An arginine stands on a strand of the target, its positive charge beside a patch of leucine and phenylalanine side chains. The target is a cyclic nucleotide-binding domain-containing protein from Actinomadura, and the binder is a nanobody. Every structure and outcome here is a computed prediction, and none is measured in an experiment.

Target sequence: MAEPHRAALAATADAVAAPAGHRFFEEGDPAQRFWLLRSGKVALDLQVPGRGAVVVETLPASSMLGWSWLFPPHRWRFGAVAAAPVTAFRFDGRRVRELCAADLRLGYDLLLRFGAVMLDRLMATRVRMLDLYAHPEELR

Starting nanobody: EVQLQASGGGLVQAGGSLRLSCAASRSIPANGEFGWYRQAPGKQRELVASIFFFIPFNYPDSVKGRFAISRDNAENTVYLQMNSLKPEDTAVYYCNTRGSDGREFWGQGTQVTVSS

Residues are numbered sequentially along each chain, not by an antibody scheme. The arginine is target Arg38, which forms a salt bridge with Glu33 in the binder's CDR1 loop. The binder's CDR2 loop lays Phe52, Phe53, Phe54, Ile55 and Phe57 across the target's strands and a neighbouring helix. Each mutant is made from the baseline, the best design so far, and compared with it.

## Mutant 1: positions 53 and 56

Q: In CDR2, Phe53 rests on target Leu36 and Ser62, while Pro56 grazes target Ala10. How do Phe53 to Trp and Pro56 to Ile affect the binder?

A: The mutant probably outperforms the baseline, and both mutations carry forward. The binder shifts, and Ile56 meets target Arg6. Trp53 keeps target Leu36, reaches Met64, Phe114 and Val117, and hydrogen-bonds to the Ser62 backbone. Its larger ring, with an NH donor, plausibly bridges strand and helix, though either mutation could be responsible.

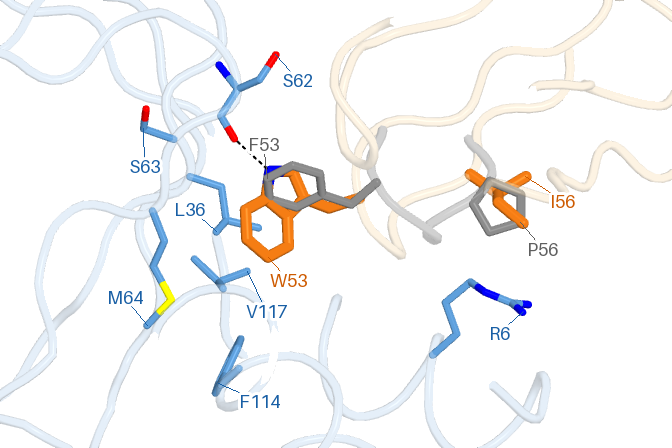
Phe53 to Trp and Pro56 to Ile, with the old binder laid onto the new pose, old side chains gray, new ones orange, and target residues including Arg6, Met64 and Phe114 blue. Throughout, dashed lines are the polar contacts of just the one model drawn; the text counts only contacts that most of the models share.

## Mutant 2: positions 54 and 55

Q: Binder Phe54 touches target Met1, Leu9, Leu36 and Phe91, and binder Ile55 touches target Phe89 and Phe91. Where do Phe54 to Tyr and Ile55 to Pro leave the design?

A: Far behind the baseline in predicted binding. The mutant cannot be placed reliably, so no contacts explain the loss. Burying a hydroxyl may be costly, and proline may distort the loop.

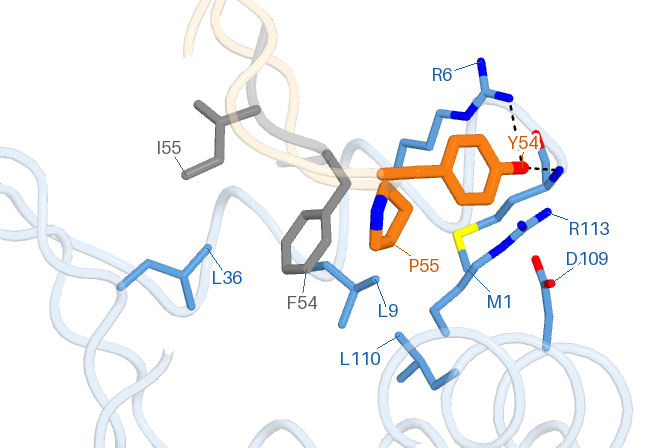
Phe54 to Tyr and Ile55 to Pro, with target Met1, Arg6, Leu9 and Leu36.

## Mutant 3: positions 30 and 57

Q: Ala30 in CDR1 has no lasting contact, and Phe57 in CDR2 lies against target Phe89. If I introduce Ala30 to Leu and Phe57 to Thr, does binding go down?

A: No, predicted binding goes up, and this becomes the baseline. Thr57 touches and hydrogen-bonds to target Arg6, which also bonds to the backbone of binder Ile55. Binder Phe54 leaves target Leu9, Leu36 and Phe91 for Arg113. Leu30 finds no steady partner, so the small, polar threonine seems the likelier contributor, although it is not tested alone.

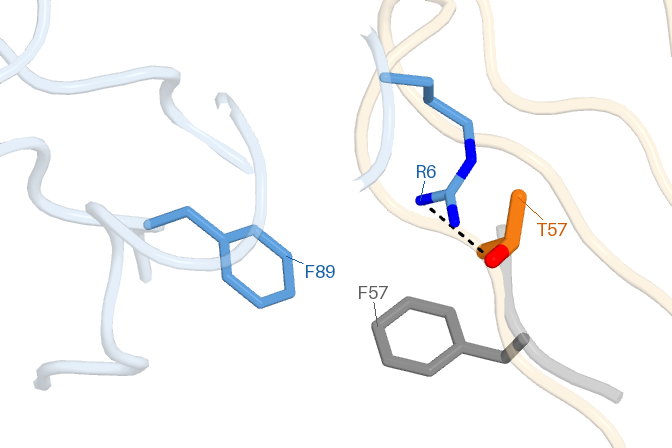
Phe57 to Thr, with target Arg6 and Phe89.

## Mutant 4: positions 53 and 54

Q: Binder Trp53 spans target Leu36, Ser62, Met64, Phe114 and Val117, and binder Phe54 meets target Met1, Leu110, Arg113 and Phe114. Should I prioritize Trp53 to Leu with Phe54 to Trp?

A: No, predicted binding falls sharply. Trp54 keeps the same partners and binder Ile56 gains target Phe91, but Leu53 holds only target Leu36. The loss probably reflects leucine's shorter reach and its lack of a side-chain hydrogen-bond donor, though extra bulk at 54 may contribute.

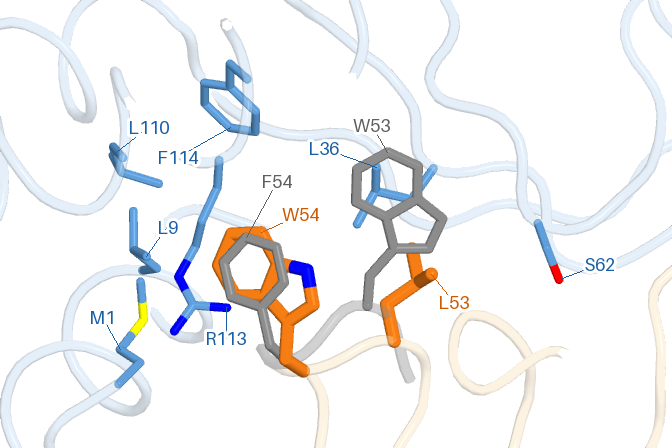
Trp53 to Leu and Phe54 to Trp, with target Leu36, Ser62, Leu110 and Phe114.

## Mutant 5: positions 52 and 54

Q: Binder Phe52 sits among target Leu36, Leu37, Arg38, Ser62 and Phe89, and binder Phe54 leans on the helix carrying target Arg113. If we make Phe52 to Tyr and Phe54 to Arg, do we lose affinity?

A: Yes, expected affinity falls steeply, and no dependable pose emerges. The hydroxyl may not fit at 52, or target Arg113 may repel the new arginine, but there are no contacts to confirm either idea.

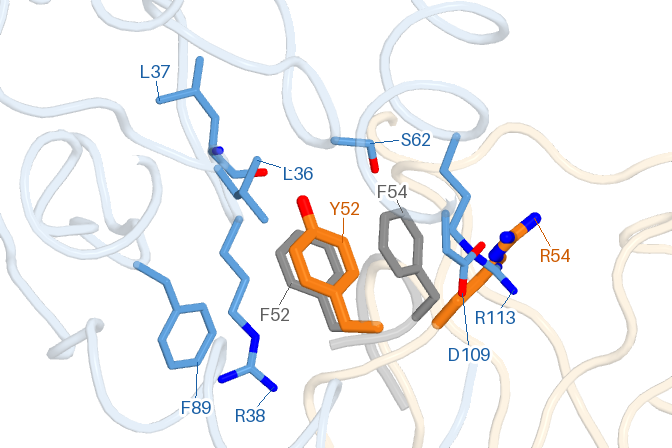
Phe52 to Tyr and Phe54 to Arg, laid onto the earlier pose, with target Leu36, Arg38, Phe89 and Arg113.

## Mutant 6: positions 33 and 55

Q: Binder Glu33 pairs with target Arg38. Binder Ile55 touches target Leu9, Ala10 and Phe91, its backbone bonded to Arg6. What is the effect of Glu33 to Met and Ile55 to Leu?

A: The mutant probably underperforms the baseline. Neutral Met33 only brushes target Arg38, while Leu55 keeps the backbone bond but loses target Ala10. Both the missing salt bridge and the altered branching could matter.

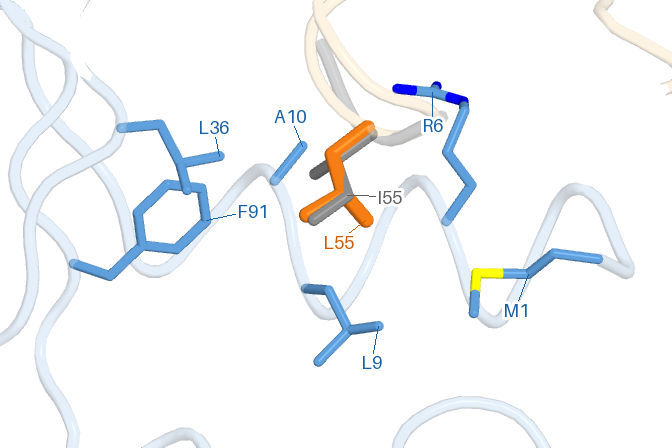
Ile55 to Leu, with target Arg6, Leu9, Ala10 and Phe91.

## Mutant 7: positions 30 and 56

Q: Binder Leu30 has no regular partner, and binder Ile56 now rests on target Ala10 and Phe89. Where does the mutant with Leu30 to Arg and Ile56 to Leu stand?

A: About level in predicted binding, so the baseline stays. Arg30 forms a salt bridge with target Asp120, and Leu56 adds target Phe91. The extra contacts bring no evident gain, perhaps because an exposed ion pair competes with water and the swap at 56 is conservative.

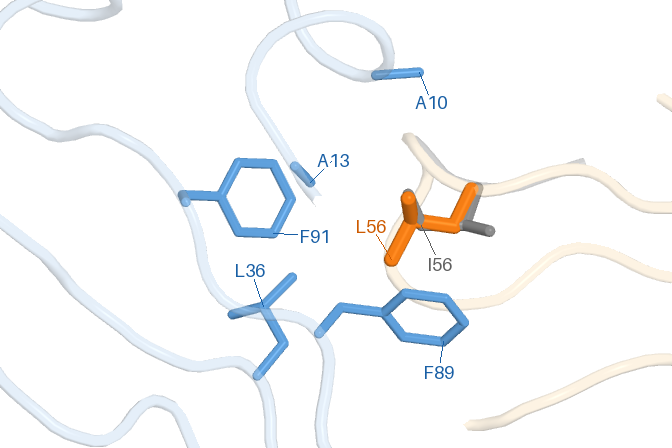
Ile56 to Leu, with target Ala10, Phe89 and Phe91.

## Mutant 8: positions 31 and 56

Q: Asn31 in CDR1 skims target Ser62, and binder Ile56 covers target Ala10 and Phe89. Does binding go down with Asn31 to Arg and Ile56 to Asp?

A: Yes, it is predicted to drop a long way. Arg31 touches target Ala116 and pairs with Asp120, and Asp56 pairs with target Arg38. But the binder shifts, separating its Glu33 from target Arg38, its Trp53 from target Phe114 and its Ile55 backbone from target Arg6. The new salt bridges apparently cannot repay that disruption and a charge against target Phe89.

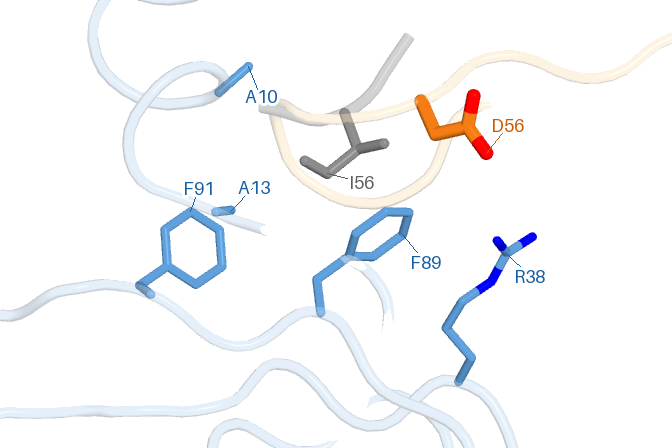
Ile56 to Asp, with target Ala10, Arg38 and Phe89.

## Mutant 9: positions 54 and 55

Q: Binder Phe54 contacts target Met1, Leu110, Arg113 and Phe114, and binder Ile55 nestles against target Leu9, Ala10 and Phe91. Do Phe54 to His and Ile55 to Ser deserve priority?

A: No, computed binding is far weaker, with no trustworthy pose to inspect. These smaller, more polar side chains presumably cover the hydrophobic surface poorly.

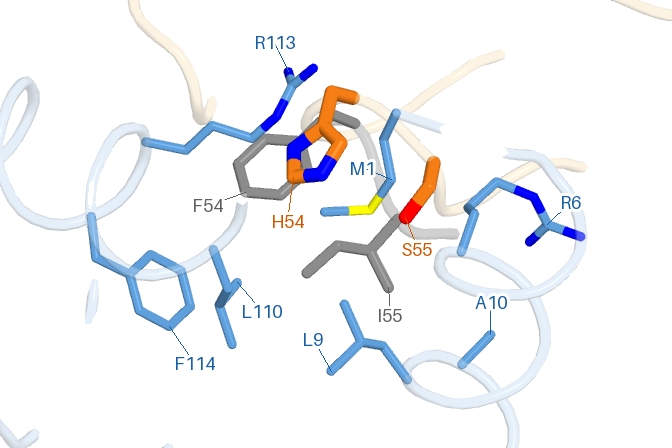
Phe54 to His and Ile55 to Ser, laid onto the earlier pose, with target Leu9, Ala10, Leu110 and Phe114.

## Mutant 10: positions 33 and 58

Q: Binder Glu33 holds its salt bridge to target Arg38, while Asn58 in CDR2 makes no consistent contact. Do Glu33 to Asp and Asn58 to Glu cost us affinity?

A: No, we gain predicted affinity, and both mutations join the baseline. Asp33 and Glu58 each pair with target Arg38. Binder Ile56 gains target Phe91, and Ser100 in CDR3 meets target Pro60. The likely benefit is that acids flank the arginine without replacing a hydrophobic residue, though the mutations' separate shares are unknown.

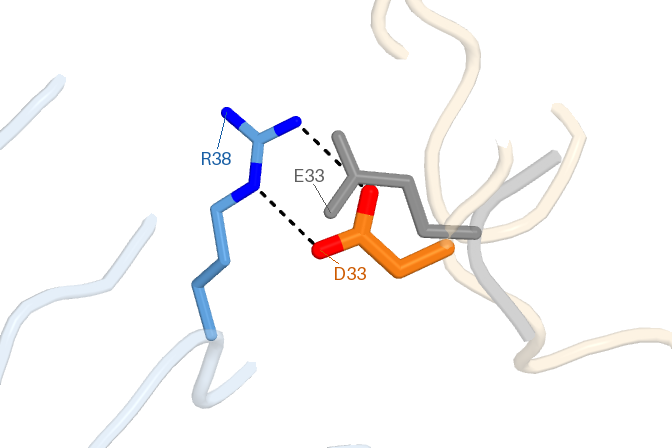
Glu33 to Asp, with target Arg38.

## Mutant 11: positions 55 and 57

Q: Binder Ile55 now touches target Leu9, Ala10, Phe91 and Phe114, and both its backbone and binder Thr57 bond to target Arg6. How does the design fare with Ile55 to Thr and Thr57 to Asn?

A: It probably underperforms the baseline by a wide margin. Thr55 bonds to the target backbone at Arg6 and Ala10 but loses Phe114, as does binder Trp53. Asn57 has no steady contact. New hydrogen bonds, including those from CDR1 to target Arg113, seem a poor exchange for the lost packing.

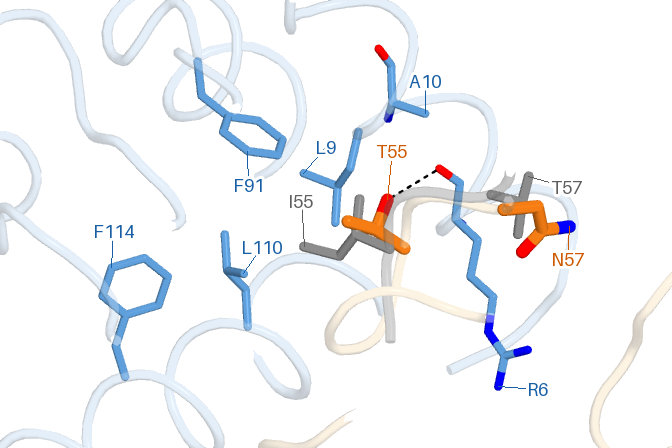
Ile55 to Thr and Thr57 to Asn, with target Arg6, Ala10, Phe91 and Phe114.

## Mutant 12: positions 52 and 56

Q: Binder Phe52 lies across target Leu36, Leu37, Arg38, Ser62 and Phe89, and binder Ile56 meets target Ala10, Phe89 and Phe91. Where do Phe52 to Ile and Ile56 to Leu place the mutant?

A: Far behind the baseline in modelled binding. Leu56 keeps the same partners, whereas Ile52 retains only target Phe89. Since Leu56 appears tolerated in mutant 7, losing the broad, flat ring at 52 is the likelier cause.

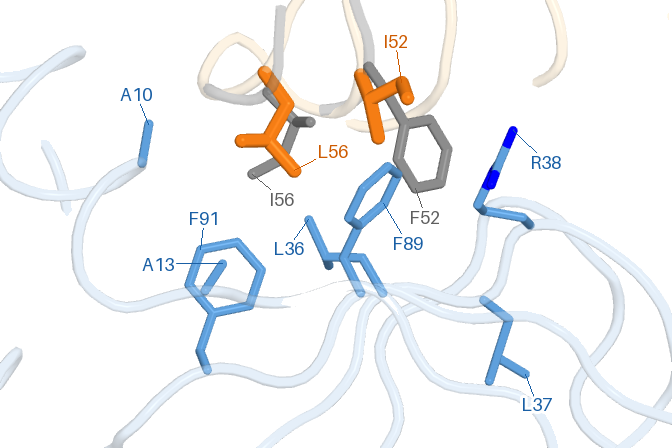
Phe52 to Ile and Ile56 to Leu, with target Leu36, Arg38, Phe89 and Phe91.

## Mutant 13: positions 55 and 57

Q: Binder Ile55 sits among target Leu9, Ala10, Phe91 and Phe114, and joins binder Thr57 in holding target Arg6. If I introduce Ile55 to Met and Thr57 to Leu, does binding weaken?

A: Yes, predicted binding drops greatly. The pose moves, both new side chains meet target Phe89, and neither residue bonds to target Arg6. Binder Leu30 and Asn31 also lose contacts. Flexible methionine and the missing hydroxyl may leave the loop poorly anchored.

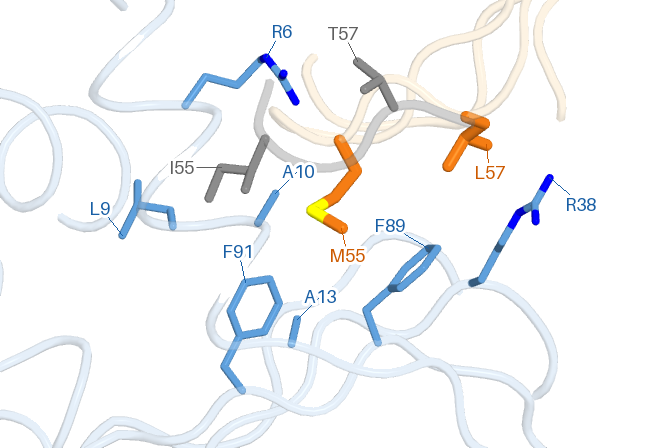
Ile55 to Met and Thr57 to Leu, with target Arg6, Ala10, Phe89 and Phe91.

## Mutant 14: positions 30 and 57

Q: In this baseline, binder Leu30 touches target Arg113 and Val117, and binder Thr57 bonds to target Arg6. Should Leu30 to Phe with Thr57 to Leu be a priority?

A: No, expected binding falls heavily. Phe30 keeps only target Arg113, and Leu57 trades target Arg6 for Phe89. Binder Phe54 moves from target Met1 and Arg113 to Leu9 and Phe91, its backbone now bonding to Arg6. Together with mutants 3 and 13, this suggests that a large hydrophobic residue at 57 seats the loop less favorably.

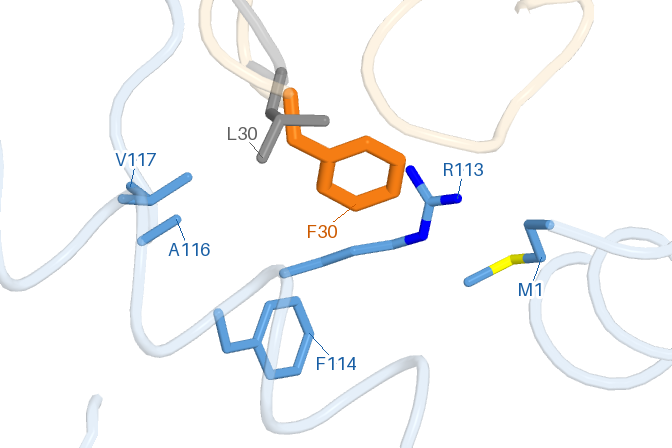
Leu30 to Phe, with target Arg113, Ala116 and Val117.

## Mutant 15: positions 52 and 55

Q: Binder Phe52 covers the strands around target Leu36 and Phe89, and binder Ile55 the patch around target Leu9 and Phe91. If we make Phe52 to Gln and Ile55 to Gln, do we lose affinity?

A: Yes, predicted affinity falls severely. No convincing pose is available to explain why, but amides are probably costly to bury against such nonpolar surfaces.

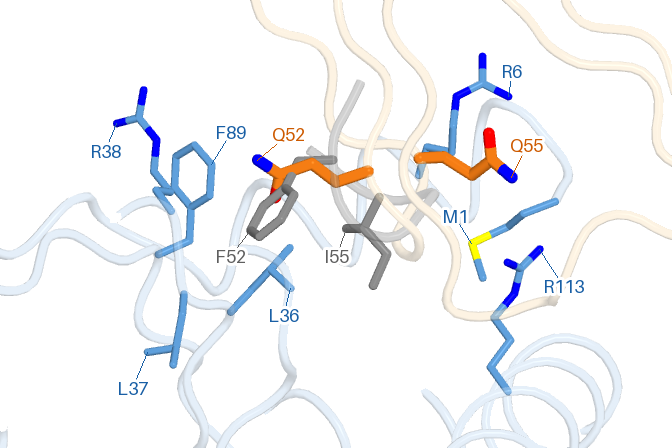
Phe52 to Gln and Ile55 to Gln, with target Arg6, Leu36, Arg38 and Phe89.

## What the predictions favor

The best design is mutant 10, predicted to bind far better than the start and modelled with a confident interface. It carries Ala30 to Leu, Glu33 to Asp, Phe53 to Trp, Pro56 to Ile, Phe57 to Thr and Asn58 to Glu.

Final nanobody: EVQLQASGGGLVQAGGSLRLSCAASRSIPLNGDFGWYRQAPGKQRELVASIFWFIITEYPDSVKGRFAISRDNAENTVYLQMNSLKPEDTAVYYCNTRGSDGREFWGQGTQVTVSS

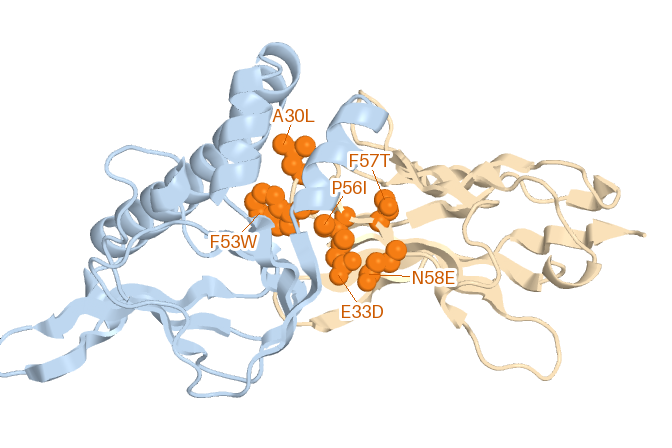
The whole final complex, with the target pale blue, the binder pale orange and side chains that differ from the start as orange spheres.

The predictions favor a hydrophobic CDR2 core: Phe52 on the target's strands, Trp53 reaching from strand to helix, Phe54 against that helix, and Ile55 beside target Leu9 and Phe91. Binder position 56 appears to accept isoleucine or leucine, and position 30 leucine or arginine. Around the core, they favor partners for the target's arginines: binder Thr57 for Arg6, and binder acids at 33 and 58 for Arg38. Framework Glu75 also pairs with target Arg113, though no mutant tests it.

Because the mutations come in pairs, single-position lessons remain inferences. The predictions argue against shrinking the rings at binder positions 52 and 53, putting polar or charged replacements at 52 or 54 to 56, reshaping Ile55, neutralizing position 33, or enlarging Thr57. They do not reward a new salt bridge or hydrogen bond that comes at the expense of the hydrophobic core.